# Designing an antibody against a FimD/PapC C-terminal domain

The target was a FimD/PapC C-terminal domain-containing protein from Acinetobacter baumannii, possibly represented here by a single domain.

Target sequence: MPTKNAVVKVKFDVVNGQNILASLKTADQQPLTLGAVIYNADKKNIGLVGLDGSAYITGAKPQETLVAKWGDDASEQCHFTLPALQPVNNGYAEAELNCVQ

Starting antibody Fv: VH: QVQLKQSGAELVRPGASVKLSCKASGYTFTGYTINWLKKRPGQGLEWIARINAFNGKTYYNENFKDKATLTAEKSSSNVYMQLSSLTSEDSAVYFCARLPRFYLPSDLFVMDVWGTGTTVTVSS VL: DIVMTQSQKFMSTSGGDRVSITCKTSQNVGKYVAWFQQKPGQSPKLLIYSASNRYTGVSDRFTGSGSGTEFIFTISYAQSEDLADYFCHQTLSRPITFGAGTKLELK

Predicted starting complex, target first:
Amino acid sequence: MPTKNAVVKVKFDVVNGQNILASLKTADQQPLTLGAVIYNADKKNIGLVGLDGSAYITGAKPQETLVAKWGDDASEQCHFTLPALQPVNNGYAEAELNCVQ
Amino acid sequence: QVQLKQSGAELVRPGASVKLSCKASGYTFTGYTINWLKKRPGQGLEWIARINAFNGKTYYNENFKDKATLTAEKSSSNVYMQLSSLTSEDSAVYFCARLPRFYLPSDLFVMDVWGTGTTVTVSS
Amino acid sequence: DIVMTQSQKFMSTSGGDRVSITCKTSQNVGKYVAWFQQKPGQSPKLLIYSASNRYTGVSDRFTGSGSGTEFIFTISYAQSEDLADYFCHQTLSRPITFGAGTKLELK
């Protein structure tokens, strides 16, 4: 639990993030690999790819470039850039994105 | 400064084993894989294996999976490669090199920092 | 395995000339090709990464181009300190593979 002295820092970090329900596809239009992990520029895990390339991404910054990773080779990673985020009434944005290598 | 410091030269007998070390410094060790390369005179470099410094997962070139074993110590930022059942064909210079774990469009995704190399000589 | 082919094992220079080295790959590797210089008794030194990007501190005499399956490394004005072995590697997928190298020699 944050102390009173730390409250401003914690609130600021939470307010700056957005939640996105993404549909991720490869260049050949196949759904991204089940179990791929999504990382932000700080290399923190902020999402996981589920069935049919779907991913719920939390705490993302507008227009951020993210990495989806399922191994250590370049062929086992790809990146995608978030669009300008427009939040919806239920607190998340939706996007269909190509993940490129 | 970013560097990979490798252990000194080894003179060994056929059939023996040797353990080579690669110590990383000046960067976040767990952000990279460490890859081992073999260089013989007149031949190109061969990739032996890699170890992910974050989770310890290893991958071996099929040609070396019965020859090499990689381990890592996160606490000391060391990676080790043991070579077993040595023959004259194992006489070479062995390099370690780092490769990032993550690809981003603006990042280097290349072996940018190499160790100084360790010469292994297997005397018949 | 992705085969990296450098067709020229040796190249000669009189100094001041343009030298080009080709690296062909057996599969499309996108831009995941780098070029290295290696002198006897030394570690490889990175010159070009991502096919065409010059590494920090590398002379603008060194350039790289290409994508997919064919990559070209060029020295625009060869000098005596450029006499070395030059090779490419790919980092698309394991096993990481290397060209056999091209030795640049004095005529």

The site combined strand residues Y39, T65, L66, V67, K69, Q77 and H79 with loop residues N40, A41, K43 and W70 through E76. Below, H: and L: mark the antibody's heavy and light chains, each numbered sequentially, and target residues carry no prefix. All structures and effects came from comparing computed models, and none was measured. Each step was judged against the reference, the best design up to that point.

## CDR-H3 and CDR-L3

Step 1 made the edit H:F102->Q in CDR-H3, where the phenylalanine lay against Y39, K43 and K69. Predicted binding fell far below that of the reference. The variant could not be placed reliably on the target. A polar amide was probably a poor match for a surface of aromatic ring and lysine methylenes.

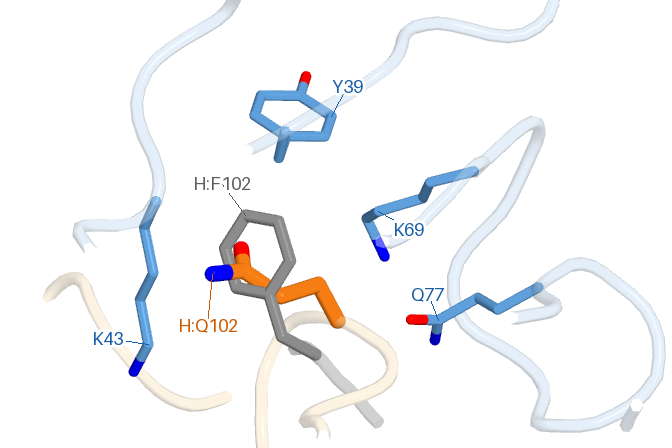
H:F102->Q overlaid on the earlier pose near Y39, K43, K69 and Q77, with the old side chain gray, the new one orange and target residues blue. In every panel, a dashed line is a polar contact in that particular model; only those that persist from model to model count as bonds in the text.

Step 2 paired H:R101->N with L:I96->R. H:R101 had made backbone hydrogen bonds with K69 and Q77, while L:I96, in CDR-L3, had no stable contact. The pair was predicted to be strongly affinity-reducing. No trustworthy complex emerged, and neither edit could be singled out as the cause.

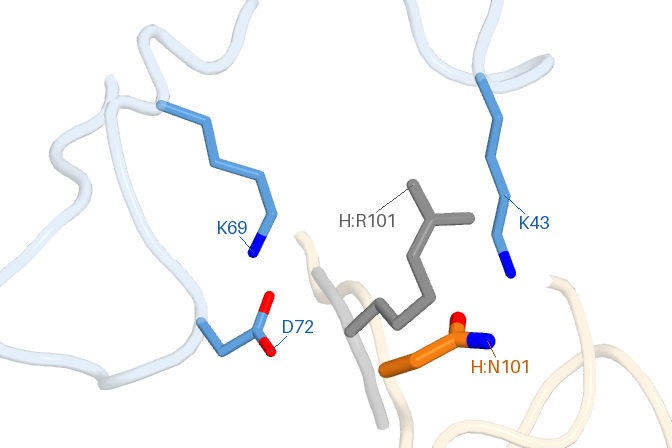
H:R101->N with target residues K43, K69 and D72.

Step 3 combined H:Y103->R and L:R94->Q. The tyrosine had touched H79 and made a backbone hydrogen bond with Q77, and the arginine had formed salt bridges with D73 and E76. According to the model, these edits probably lowered affinity sharply. The binding arrangement became uncertain. Losing an aromatic ring, losing the charge facing the acidic loop, or both might have been responsible.

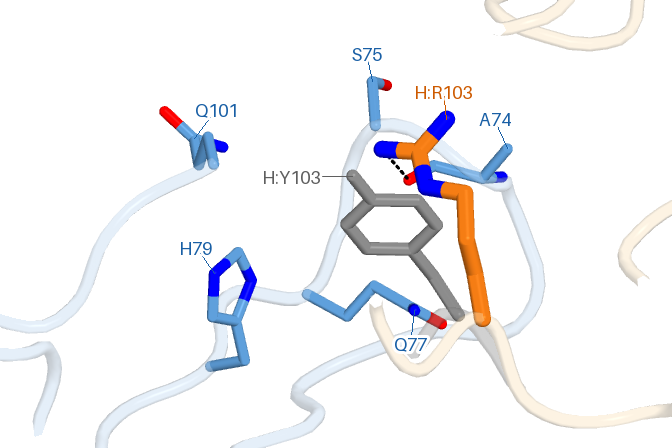
H:Y103->R with target residues A74, S75, Q77 and H79.

Step 4 changed the same residues more conservatively, with H:Y103->W and L:R94->K. The modelled result was a loss of binding relative to the reference. Lysine preserved the salt bridges and tryptophan rested on Q77 and H79, but backbone hydrogen bonds from H:101 and H:103 to Q77 disappeared. The larger ring may have displaced the loop, although the lysine could also have contributed.

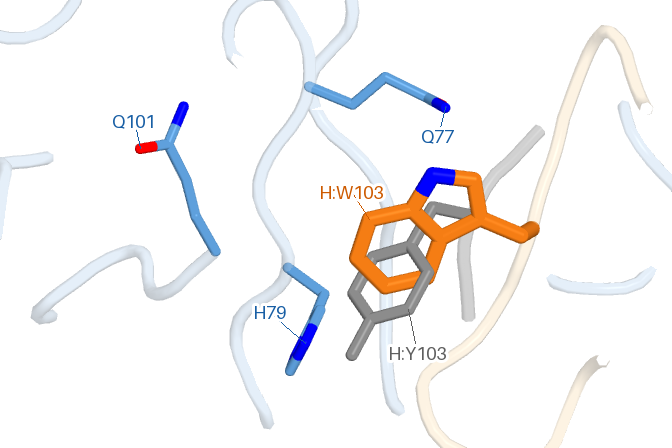
H:Y103->W with target residues Q77, H79 and Q101.

## The strand surface and the acidic loop

Step 5 introduced H:R50->K in CDR-H2 and H:L104->F in CDR-H3. The arginine had paired with D73, and the leucine had touched V67. Together the edits were predicted to enhance affinity, and the variant became the reference. Lysine kept the salt bridge, phenylalanine spread across N40, A41, L66 and V67, and H:Y59 gained a hydrogen bond to D72. Broader nonpolar coverage was a plausible explanation, but the edits were not tested separately.

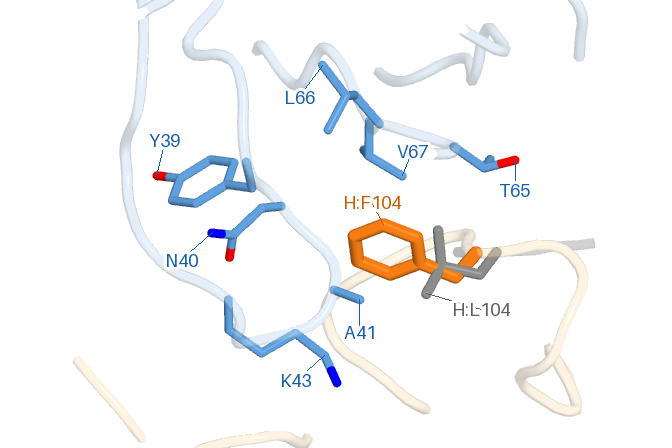
H:L104->F with target residues N40, A41, L66 and V67.

Step 6 made L:S93->T in CDR-L3, where serine only grazed D73 and S75. The model suggested essentially unchanged affinity, and the edit was not retained. Threonine formed hydrogen bonds with both residues. Such bonds may have done little more than replace bonds to water.

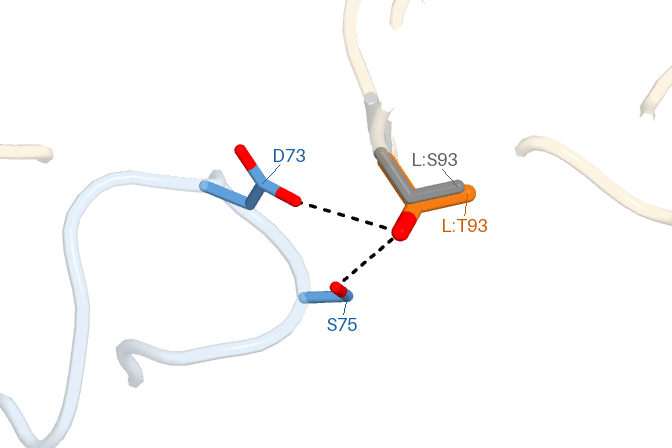
L:S93->T with target residues D73 and S75.

Step 7 combined H:P105->A with L:R94->K. The proline had contacted T65 and H79, and the arginine still bridged to D73 and E76. Computed binding dropped far below the reference. Alanine touched only H79, and H:Y59 lost its hold on D72, while lysine again kept the salt bridges. Proline may have braced CDR-H3, but lysine had now appeared in two losing variants and could not be assumed harmless.

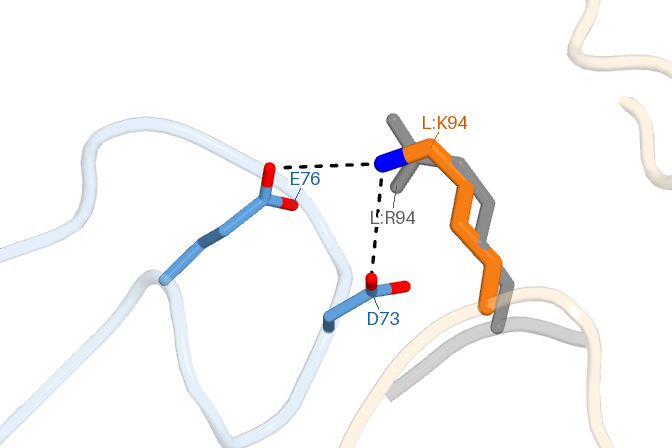
L:R94->K with target residues D73 and E76.

## CDR-H3 and its neighbouring loops

Step 8 paired H:F102->P with L:I96->L. The phenylalanine had covered Y39, K43 and K69, whereas the isoleucine had no persistent partner. The prediction was a gain in affinity, and both edits entered the reference.

Proline lay against D72, A74 and Q77, with a backbone hydrogen bond to K69. H:Y103 now reached Y39, and H:R101 exchanged its backbone bonds for a hydrogen bond to Y39 and a salt bridge with D72. The loop seemed to have settled into a new fit, with the neighbouring ring taking over the vacated surface. L:L96 remained out of contact, though an indirect contribution was possible.

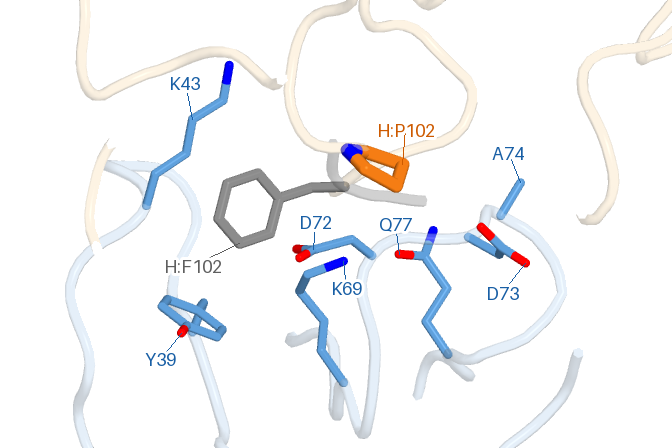
H:F102->P with target residues Y39, K43, K69, D72, A74 and Q77.

Step 9 made H:P102->N and H:D107->W, replacing the proline beside the acidic loop and an aspartate that formed a salt bridge with K43. In the model, affinity probably fell steeply. No dependable pose was found. Added backbone flexibility, a lost charge pair and the bulk of tryptophan were all possible causes.

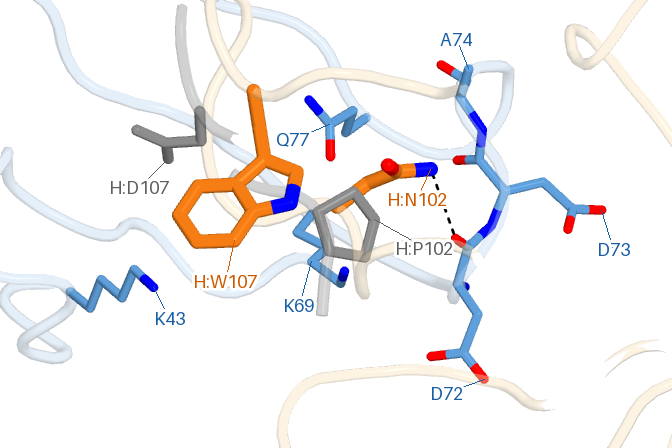
H:P102->N and H:D107->W with target residues K43, K69, D72, A74 and Q77.

Step 10 combined H:N52->I in CDR-H2 with H:F104->P. The asparagine had hydrogen-bonded to D72, and the phenylalanine had covered N40, A41, T65 to V67 and H79. Predicted binding was much weaker than for the reference. The model could not settle on a complex. Isoleucine's side chain cannot form hydrogen bonds and proline offers little surface, so either might have undermined the fit.

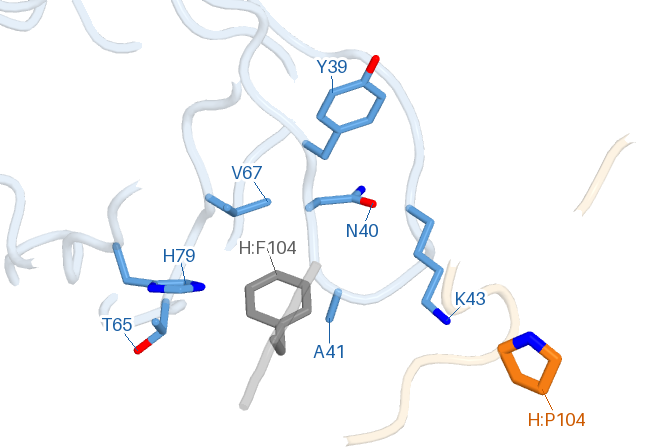
H:F104->P overlaid on the earlier pose near N40, A41, T65, V67 and H79.

Step 11 made H:Y103->F, removing the hydroxyl from a ring that touched Y39, K43, V67 and K69. This edit was computed to be affinity-enhancing and was carried forward. Phenylalanine stayed against Y39, K43 and K69 and kept the backbone hydrogen bonds with Q77 and H79, although H:R101 lost its bonds to Y39 and D72. The contacts did not explain the gain, but the hydroxyl may have been costly to bury.

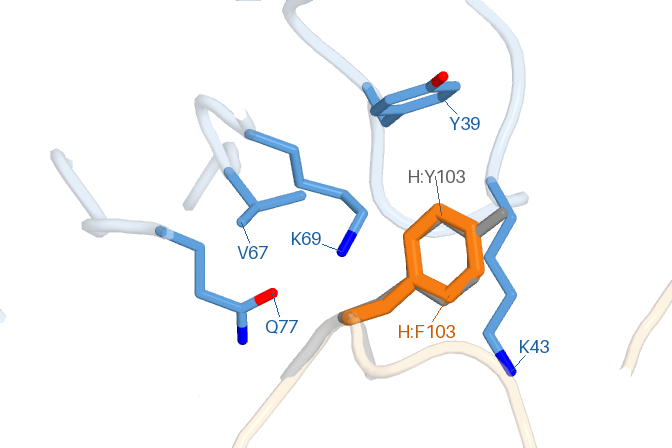
H:Y103->F with target residues Y39, K43, V67, K69 and Q77.

## The charged residues

Step 12 introduced H:N52->R and L:R94->M, replacing the hydrogen-bond partner of D72 and the salt-bridge partner of D73 and E76. The model pointed to a large decline in affinity. H:R52 and H:R101 formed salt bridges with D72, but H:T33 and H:K50 lost contact with it, and H:R101 came close to the like-charged K69. Methionine still touched D73 but could not pair with its charge. The new salt bridges apparently failed to repay the disruption.

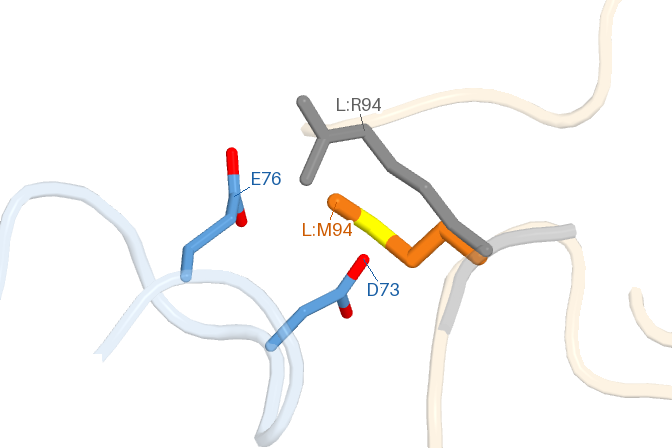
L:R94->M with target residues D73 and E76.

Step 13 made H:D107->Y, replacing the partner of K43. Modelled binding showed a large loss against the reference. Tyrosine found no lasting contact, and H:F103 lost its backbone hydrogen bonds with Q77 and H79, while H:F104 gained one with Q77. This single edit suggested that the aspartate both complemented K43 and helped align CDR-H3.

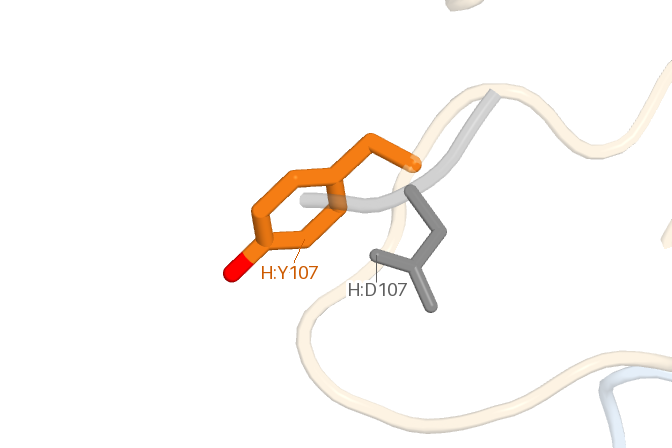
H:D107->Y, with the old binder overlaid on the new pose and no target residue near enough to draw.

## The patch around V67

Step 14 paired H:F104->Y with L:S93->Q. The phenylalanine had rested on N40, A41, L66, V67 and H79, and the serine had brushed D73 and S75. The pair was predicted to reduce affinity greatly. Tyrosine hydrogen-bonded to the backbone of N40 and T65 but left L66. Glutamine remained peripheral, while L:L92 lost some of its contact with A74 and S75. Either larger side chain might have shifted the binder.

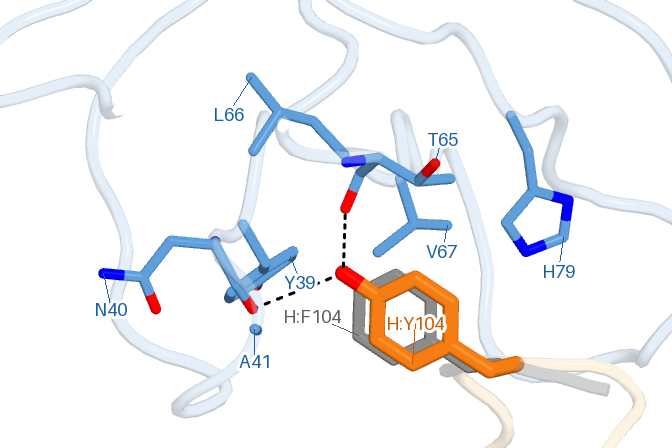
H:F104->Y with target residues N40, A41, T65, L66, V67 and H79.

Step 15 made H:F103->Y and H:F104->N, changing the rings that lay on Y39, K43 and K69 and on the patch around V67. By the model's estimate, affinity probably dropped a long way. Asparagine only skimmed H79, tyrosine lacked the backbone bonds with Q77 and H79, and the salt bridge from H:D107 to K43 vanished. The loss exceeded the gain in step 11, suggesting that removing the ring at H:104 added to the cost of restoring tyrosine.

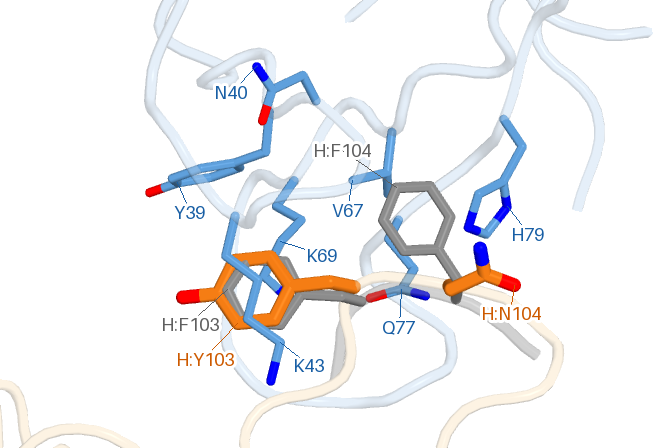
H:F103->Y and H:F104->N with target residues Y39, N40, K43, V67, K69 and H79.

## The complete interface

The best design was that of step 11, carrying H:R50->K, H:F102->P, H:Y103->F, H:L104->F and L:I96->L. It was predicted to bind far better than the starting antibody, with a confidently modelled interface.

Final sequence: VH: QVQLKQSGAELVRPGASVKLSCKASGYTFTGYTINWLKKRPGQGLEWIAKINAFNGKTYYNENFKDKATLTAEKSSSNVYMQLSSLTSEDSAVYFCARLPRPFFPSDLFVMDVWGTGTTVTVSS VL: DIVMTQSQKFMSTSGGDRVSITCKTSQNVGKYVAWFQQKPGQSPKLLIYSASNRYTGVSDRFTGSGSGTEFIFTISYAQSEDLADYFCHQTLSRPLTFGAGTKLELK

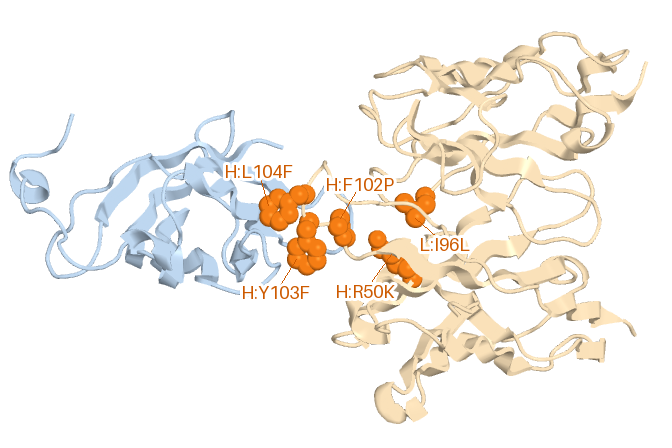
The final complex, with the target pale blue, the binder pale orange and side chains that differ from the start as orange spheres.

The predictions favored a nonpolar CDR-H3 tip, with phenylalanine at H:103 against Y39, K43 and K69, and at H:104 over A41, L66 and V67. The flanking prolines, H:P102 and H:P105, probably shaped the loop for backbone bonding with K69, Q77 and H79.

Around this tip, the models favored complementary polar groups: H:D107 for K43, H:K50 for D73, L:R94 for D73 and E76, and H:N52 and H:Y59 for D72. L:L92 held the backbone of A74 and S75. Support was most direct for H:F103 and H:D107, which were each tested by a single edit.

The predictions argued against polar side chains at H:102 to H:104, a larger ring at H:103, and removal of the charges at H:107 or L:94, though much of this evidence came from paired edits. Extra hydrogen bonds or salt bridges did not by themselves ensure better predicted binding.